The target is a bacterial DUF4279 domain-containing protein.

Target sequence: MAELARAVASLRVVGDDLQPDDVSALLGCAPTNAWAKGDTLTSHGASRTARFGMWSLQAEEAEPGDLDAQVAAILSRLTQDETVWAEVGYRYDLDLFCGWFMKYGNEGTTIGPDTMSALGRRGIPLDIDLYGGDSERVPD

Starting nanobody, numbered sequentially along the chain: EVQLVESGGGLVQAGGSLGLSCSASGLTVGTNWMGWYRQAPGKQREFVARIFISGVTTYADTVKGRFTISRDNAKNTVYLQMNSLKPEDTAVYYCSSRTRSGTEYWGQGTLVTVSS

Predicted structure:
Amino acid sequence: MAELARAVASLRVVGDDLQPDDVSALLGCAPTNAWAKGDTLTSHGASRTARFGMWSLQAEEAEPGDLDAQVAAILSRLTQDETVWAEVGYRYDLDLFCGWFMKYGNEGTTIGPDTMSALGRRGIPLDIDLYGGDSERVPD
Amino acid sequence: EVQLVESGGGLVQAGGSLGLSCSASGLTVGTNWMGWYRQAPGKQREFVARIFISGVTTYADTVKGRFTISRDNAKNTVYLQMNSLKPEDTAVYYCSSRTRSGTEYWGQGTLVTVSS
């Protein structure tokens, strides 16, 4: 199986009542991107009102894909206190978003058992988007 | 009915210390986010400190290292210990609670005056 050409990974925390500074305090790290519900978001010169709050922490892109390294980089910046993770997951929707970009349409990557255990202990589901061919778009 | 009742406000000289208390009824301190805000005359209410369910705390930069939020779940009470007080800390201090649903409750406030 050929190696996955490019991968992005982001921890995402979502909620209508989310205030970014609260999540930063709970998790012990500033986000890559964050907003509260009702914030004005500007992208490519267009503006919209955020329909929900978001806090996200993005790992460096990996070429070739390396989810184990991306998850380790994200989690190494965050609290190891599993009671805090339980509180976050109780109040907010939590996931590890993965955008997997294939160059040729038949590529793969390995997720190690330590990565699966680290996500599982924190209650973080893995949410994978696969993009075939020359796609570089990562969905919202 | 939810009530938050602050106490412990008063006059203190700069460099001094003061402890505030917030007694809660109608909600449980240990299962809600509890916090302190303050409002000086003519200014917007500003965040001071918060304690989360897990016990994690966070502080405004202007008070970090000088103020400590804590709670006693058995007494259903939240505290704010204020040390190294400055005249700029003069304000009405409000206890707050935010429930899981996002509902916010506020106390009536207690005045802290710091004289130079």

All structures and binding effects described here are computed, not measured.

## Trial 1: R100→W

What does R100→W do in the binder's CDR3 loop?

Prediction: The change is strongly disfavored by the calculation. Arginine lies against target Y90 and hydrogen-bonds to its backbone, whereas the tryptophan variant has no reliable placement. A rigid double ring may fit poorly where a flexible, charged chain sat. The starting design remains the baseline.

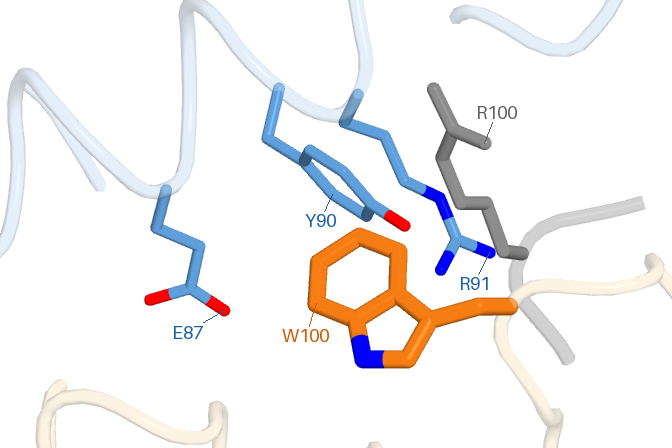
R100→W near target E87, Y90 and R91, with the old side chain gray, the new one orange and target residues blue. Throughout, dashed lines are the polar contacts of just the one model drawn; a bond that most other predictions lack is treated as absent in the text.

## Trial 2: R100→K

How does R100→K fare at the same position?

Prediction: The modelled interface improves, and K100 enters the baseline. Lysine still rests on target Y90, though without the hydrogen bond in this model. Its slimmer, positively charged tip may be easier to accommodate, but no added contact accounts for the gain.

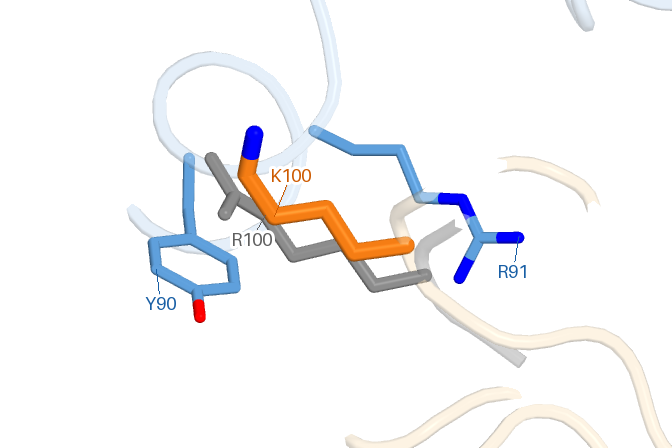
R100→K beside target Y90 and R91.

## Trial 3: F52→I

What happens with F52→I in CDR2?

Prediction: Binding is predicted to suffer badly, so F52 stays. Its ring covers target D22, A25 and L26, and with isoleucine the complex becomes uncertain. This helical patch probably needs a broad, flat surface that a smaller, branched side chain cannot supply.

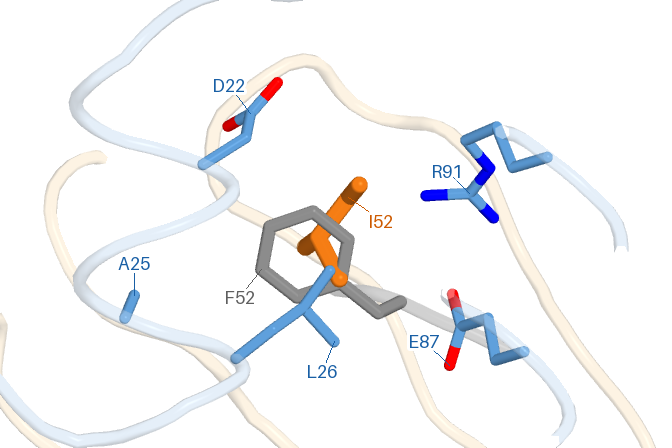
F52→I with target D22, A25, L26, E87 and R91.

## Trial 4: R98→K

Does R98→K in CDR3 make a difference?

Prediction: The calculation is essentially indifferent, and the baseline keeps R98. Arginine forms a salt bridge with target D22 and a backbone hydrogen bond to target R91. Lysine loses both while still holding a positive charge near R91. That this costs so little suggests neither bond is essential.

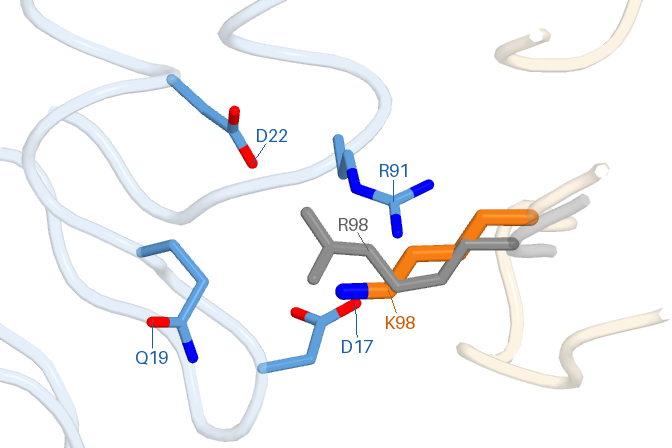
R98→K among target D17, Q19, D22 and R91.

## Trial 5: S54→L

What follows from S54→L in CDR2?

Prediction: The modelled interface deteriorates sharply, and S54 is retained. Serine hydrogen-bonds to target E87 through both backbone and side chain. Leucine has no hydroxyl and puts nonpolar bulk beside that carboxylate, which may be why no dependable complex emerges.

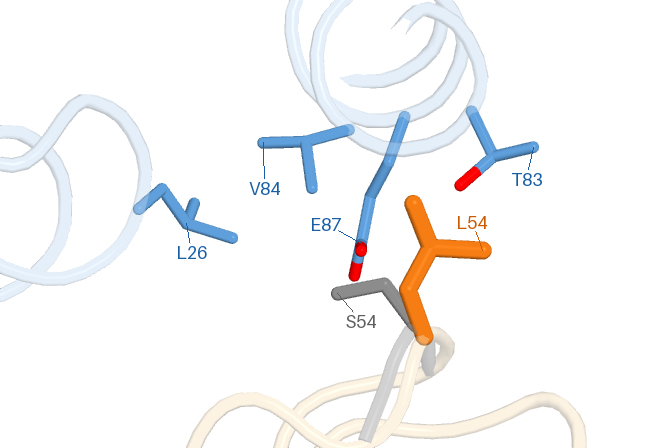
S54→L, laid onto the earlier design's pose, with target L26, T83, V84 and E87.

## Trial 6: V56→A

How does the design respond to V56→A, also in CDR2?

Prediction: The calculation heavily disfavors alanine, leaving V56 in place. Valine makes a hydrophobic contact with target L26, while the variant cannot be positioned with confidence. A lone methyl group is probably too short to fill that space.

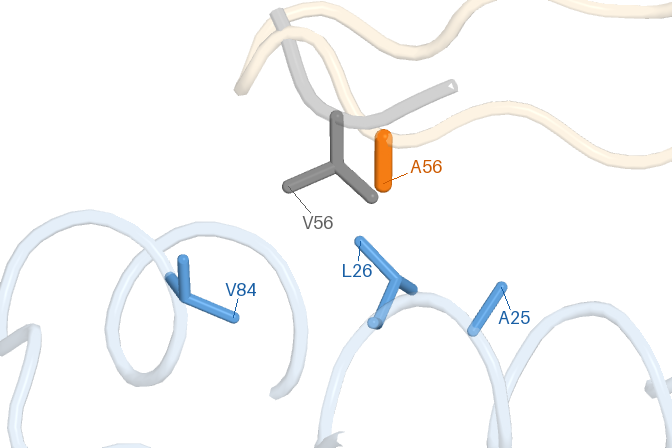
V56→A near target A25, L26 and V84.

## Trial 7: R50→Y

What is the effect of R50→Y at the start of CDR2?

Prediction: This change is predicted to impair binding severely and is dropped. R50 forms a salt bridge with target D22, which neutral tyrosine cannot reproduce, and the variant's binding mode is unresolved. Given trial 4, R50 appears to be the more important of D22's two arginine partners, although the ring's shape could also be at fault.

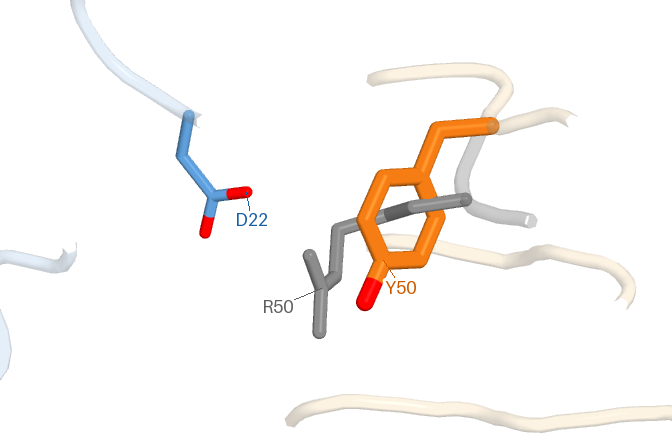
R50→Y next to target D22.

## Trial 8: T99→E

What does T99→E bring to CDR3?

Prediction: Glutamate is favored by the calculation and joins K100 in the baseline. Both old and new residues hydrogen-bond to target R91 through their backbone, so direct contacts do not explain the improvement. A negative charge might ease the crowding of positive charges from binder R98, binder K100 and target R91, though no salt bridge appears.

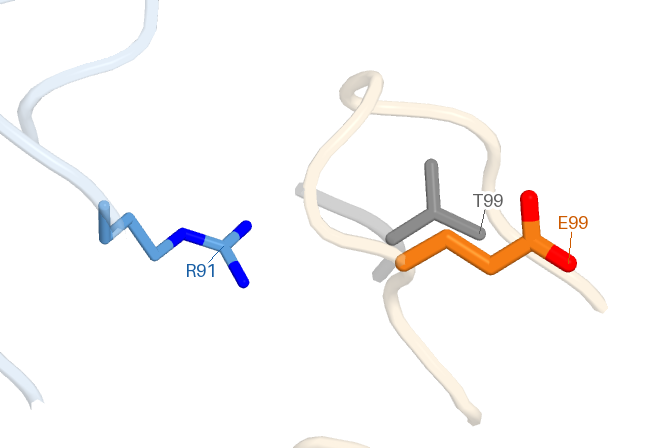
T99→E alongside target R91.

## Trial 9: W33→I

Where does W33→I in CDR1 lead?

Prediction: The modelled interface becomes much worse, so W33 remains. Tryptophan spans target D22, L26, R91 and Y92 and hydrogen-bonds to E87. Isoleucine reaches only R91, and binder E99 loses its backbone bond to that residue.

CDR2 shifts its contacts: F52 meets target E87, V56 replaces T58 against target A25, and T58 bonds to target D22. These gains evidently cannot replace a ring that bridges both target helices.

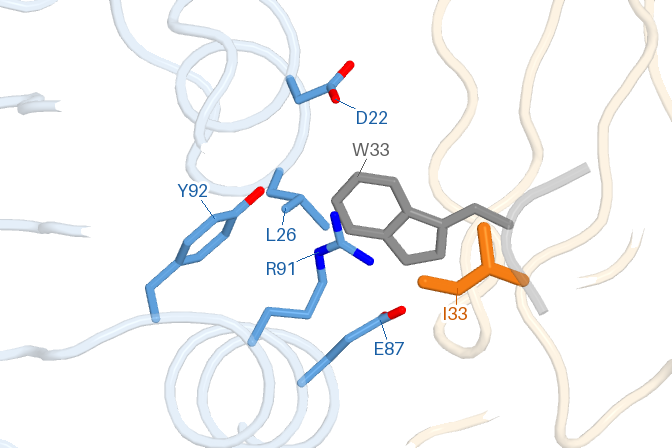
W33→I amid target D22, L26, E87, R91 and Y92.

## Trial 10: E99→D

Does E99→D, which shortens the side chain by one carbon, matter?

Prediction: It is strongly disfavored by the calculation, and E99 is kept. The backbone bond to target R91 survives, but binder W33 loses touch with target D22 and L26. Binder V56 takes over target A25 from T58, and binder R98 meets target D17.

Negative charge alone therefore cannot explain trial 8. Aspartate holds its charge closer to the backbone, which may reshape the loop and disturb W33.

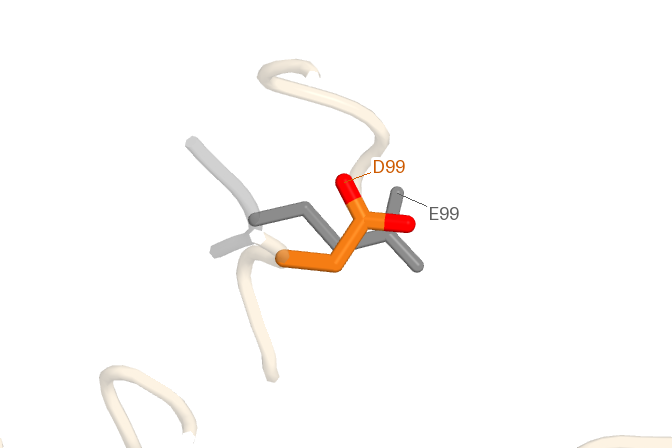
E99→D, with no target residue close enough to be drawn.

## Trial 11: S54→P

What comes of S54→P in CDR2?

Prediction: A large loss of binding is predicted, and the baseline is unchanged. Serine now touches target V84 as well as bonding to E87, while the proline variant yields no trustworthy arrangement. Proline lacks both a hydroxyl and a backbone NH, and it constrains the loop. Together with leucine, it suggests that hydrogen bonding to E87 matters here.

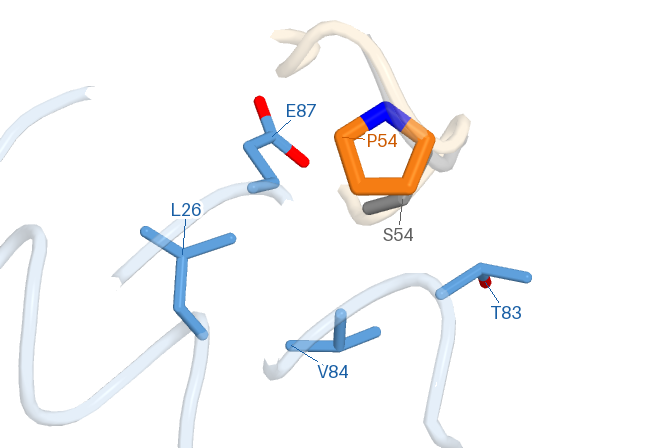
S54→P, superimposed on the earlier design's pose, with target L26, T83, V84 and E87.

## Trial 12: S101→G

How does S101→G affect CDR3?

Prediction: The change is predicted to improve binding, and G101 is carried forward. Serine only grazes target D17, whereas glycine hydrogen-bonds to it through the backbone. Binder G102 gains a backbone bond to D17 too, and binder R98 makes one to target R91. Glycine's conformational freedom plausibly lets the loop turn its backbone toward the aspartate.

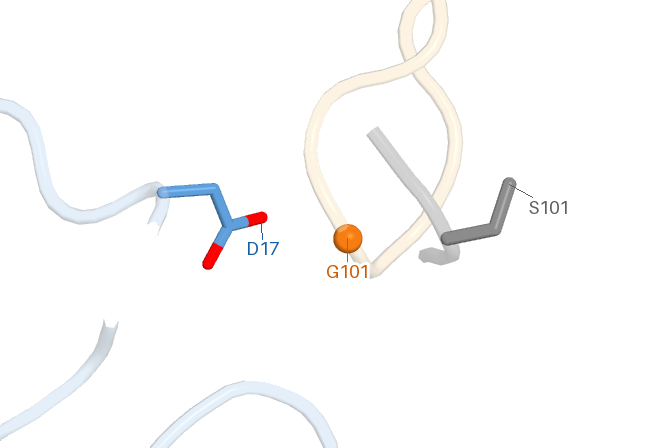
S101→G close to target D17.

## Trial 13: G102→R

What about G102→R, one residue along?

Prediction: The modelled interface deteriorates greatly, so G102 stays. Glycine's backbone bond to target D17 disappears, and arginine finds no lasting contact despite its complementary charge. Binder R50 no longer presses against target D22, S54 leaves target V84, and R98 loses its bond to target R91. The loop probably needs a shape that glycine adopts more easily.

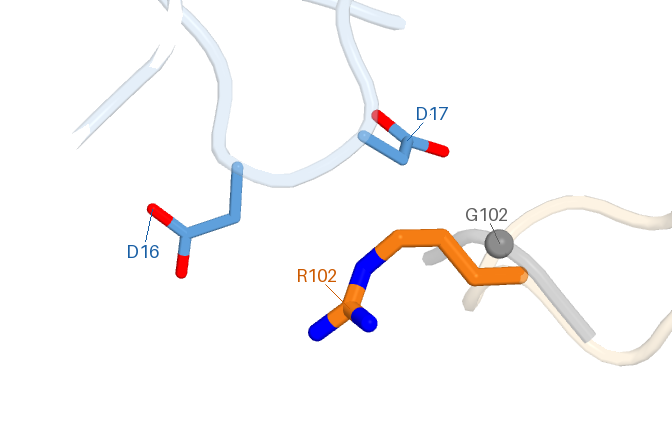
G102→R near target D16 and D17.

## Trial 14: V56→F

How is V56→F received in CDR2?

Prediction: Phenylalanine is markedly disfavored by the calculation and is not adopted. Valine fits against target L26, but with the larger ring the binder's position is in doubt. Since alanine also fared badly, this site seems to need a particular size as well as hydrophobicity.

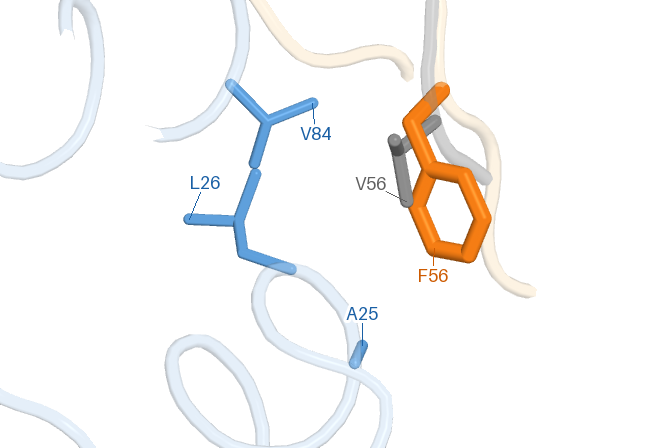
V56→F beside target A25, L26 and V84.

## Trial 15: G101→R

What results from G101→R in CDR3?

Prediction: Arginine is predicted to impair binding substantially, and G101 is retained. The backbone bond to target D17 vanishes with nothing stable replacing it. Other contacts go too: binder R50's packing against target D22, F52's against target A25, and R98's bond to target R91. Glycine outperforms both serine and arginine here, suggesting that D17 is best approached with bare backbone.

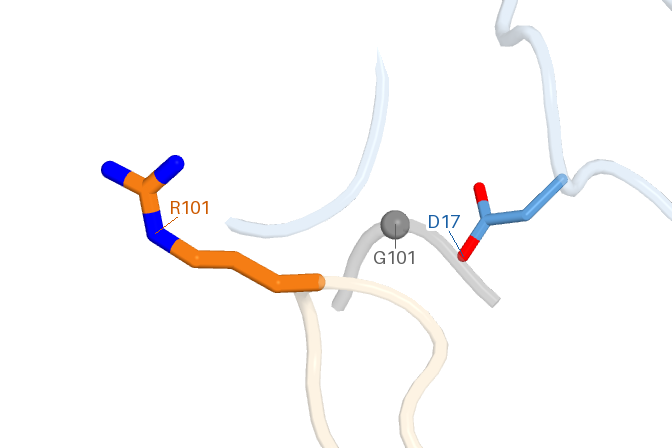
G101→R next to target D17.

## What this target wants

The best design combines T99→E/R100→K/S101→G. It is predicted to bind far better than the starting nanobody, with a confidently modelled interface.

Final sequence: EVQLVESGGGLVQAGGSLGLSCSASGLTVGTNWMGWYRQAPGKQREFVARIFISGVTTYADTVKGRFTISRDNAKNTVYLQMNSLKPEDTAVYYCSSREKGGTEYWGQGTLVTVSS

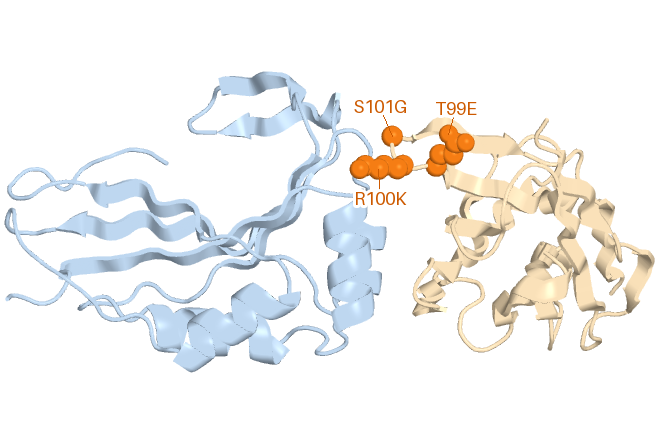
The final complex, with the target pale blue, the binder pale orange and side chains that differ from the start as orange spheres.

The predictions favor an aromatic core, with binder W33 bridging target D22, L26, E87, R91 and Y92, and binder F52 covering target D22, A25 and L26. Around it, they favor positively charged R50 against target D22, small polar S54 bonding to target E87, and mid-sized hydrophobic V56 on target L26. Binder I53 also bonds to target E87 and T58 rests on target A25, though neither was varied.

In CDR3, arginine and lysine do about equally well at 98. The calculation prefers glutamate at 99, lysine at 100 against target Y90 and R91, and glycines at 101 and 102 offering their backbone to target D17.

It disfavors swapping the core aromatics for isoleucine, replacing R50 with tyrosine, removing S54's hydrogen-bonding groups, and making V56 much smaller or larger. It also argues against aspartate at 99, tryptophan at 100, and arginine at either glycine, even with an acidic target residue nearby.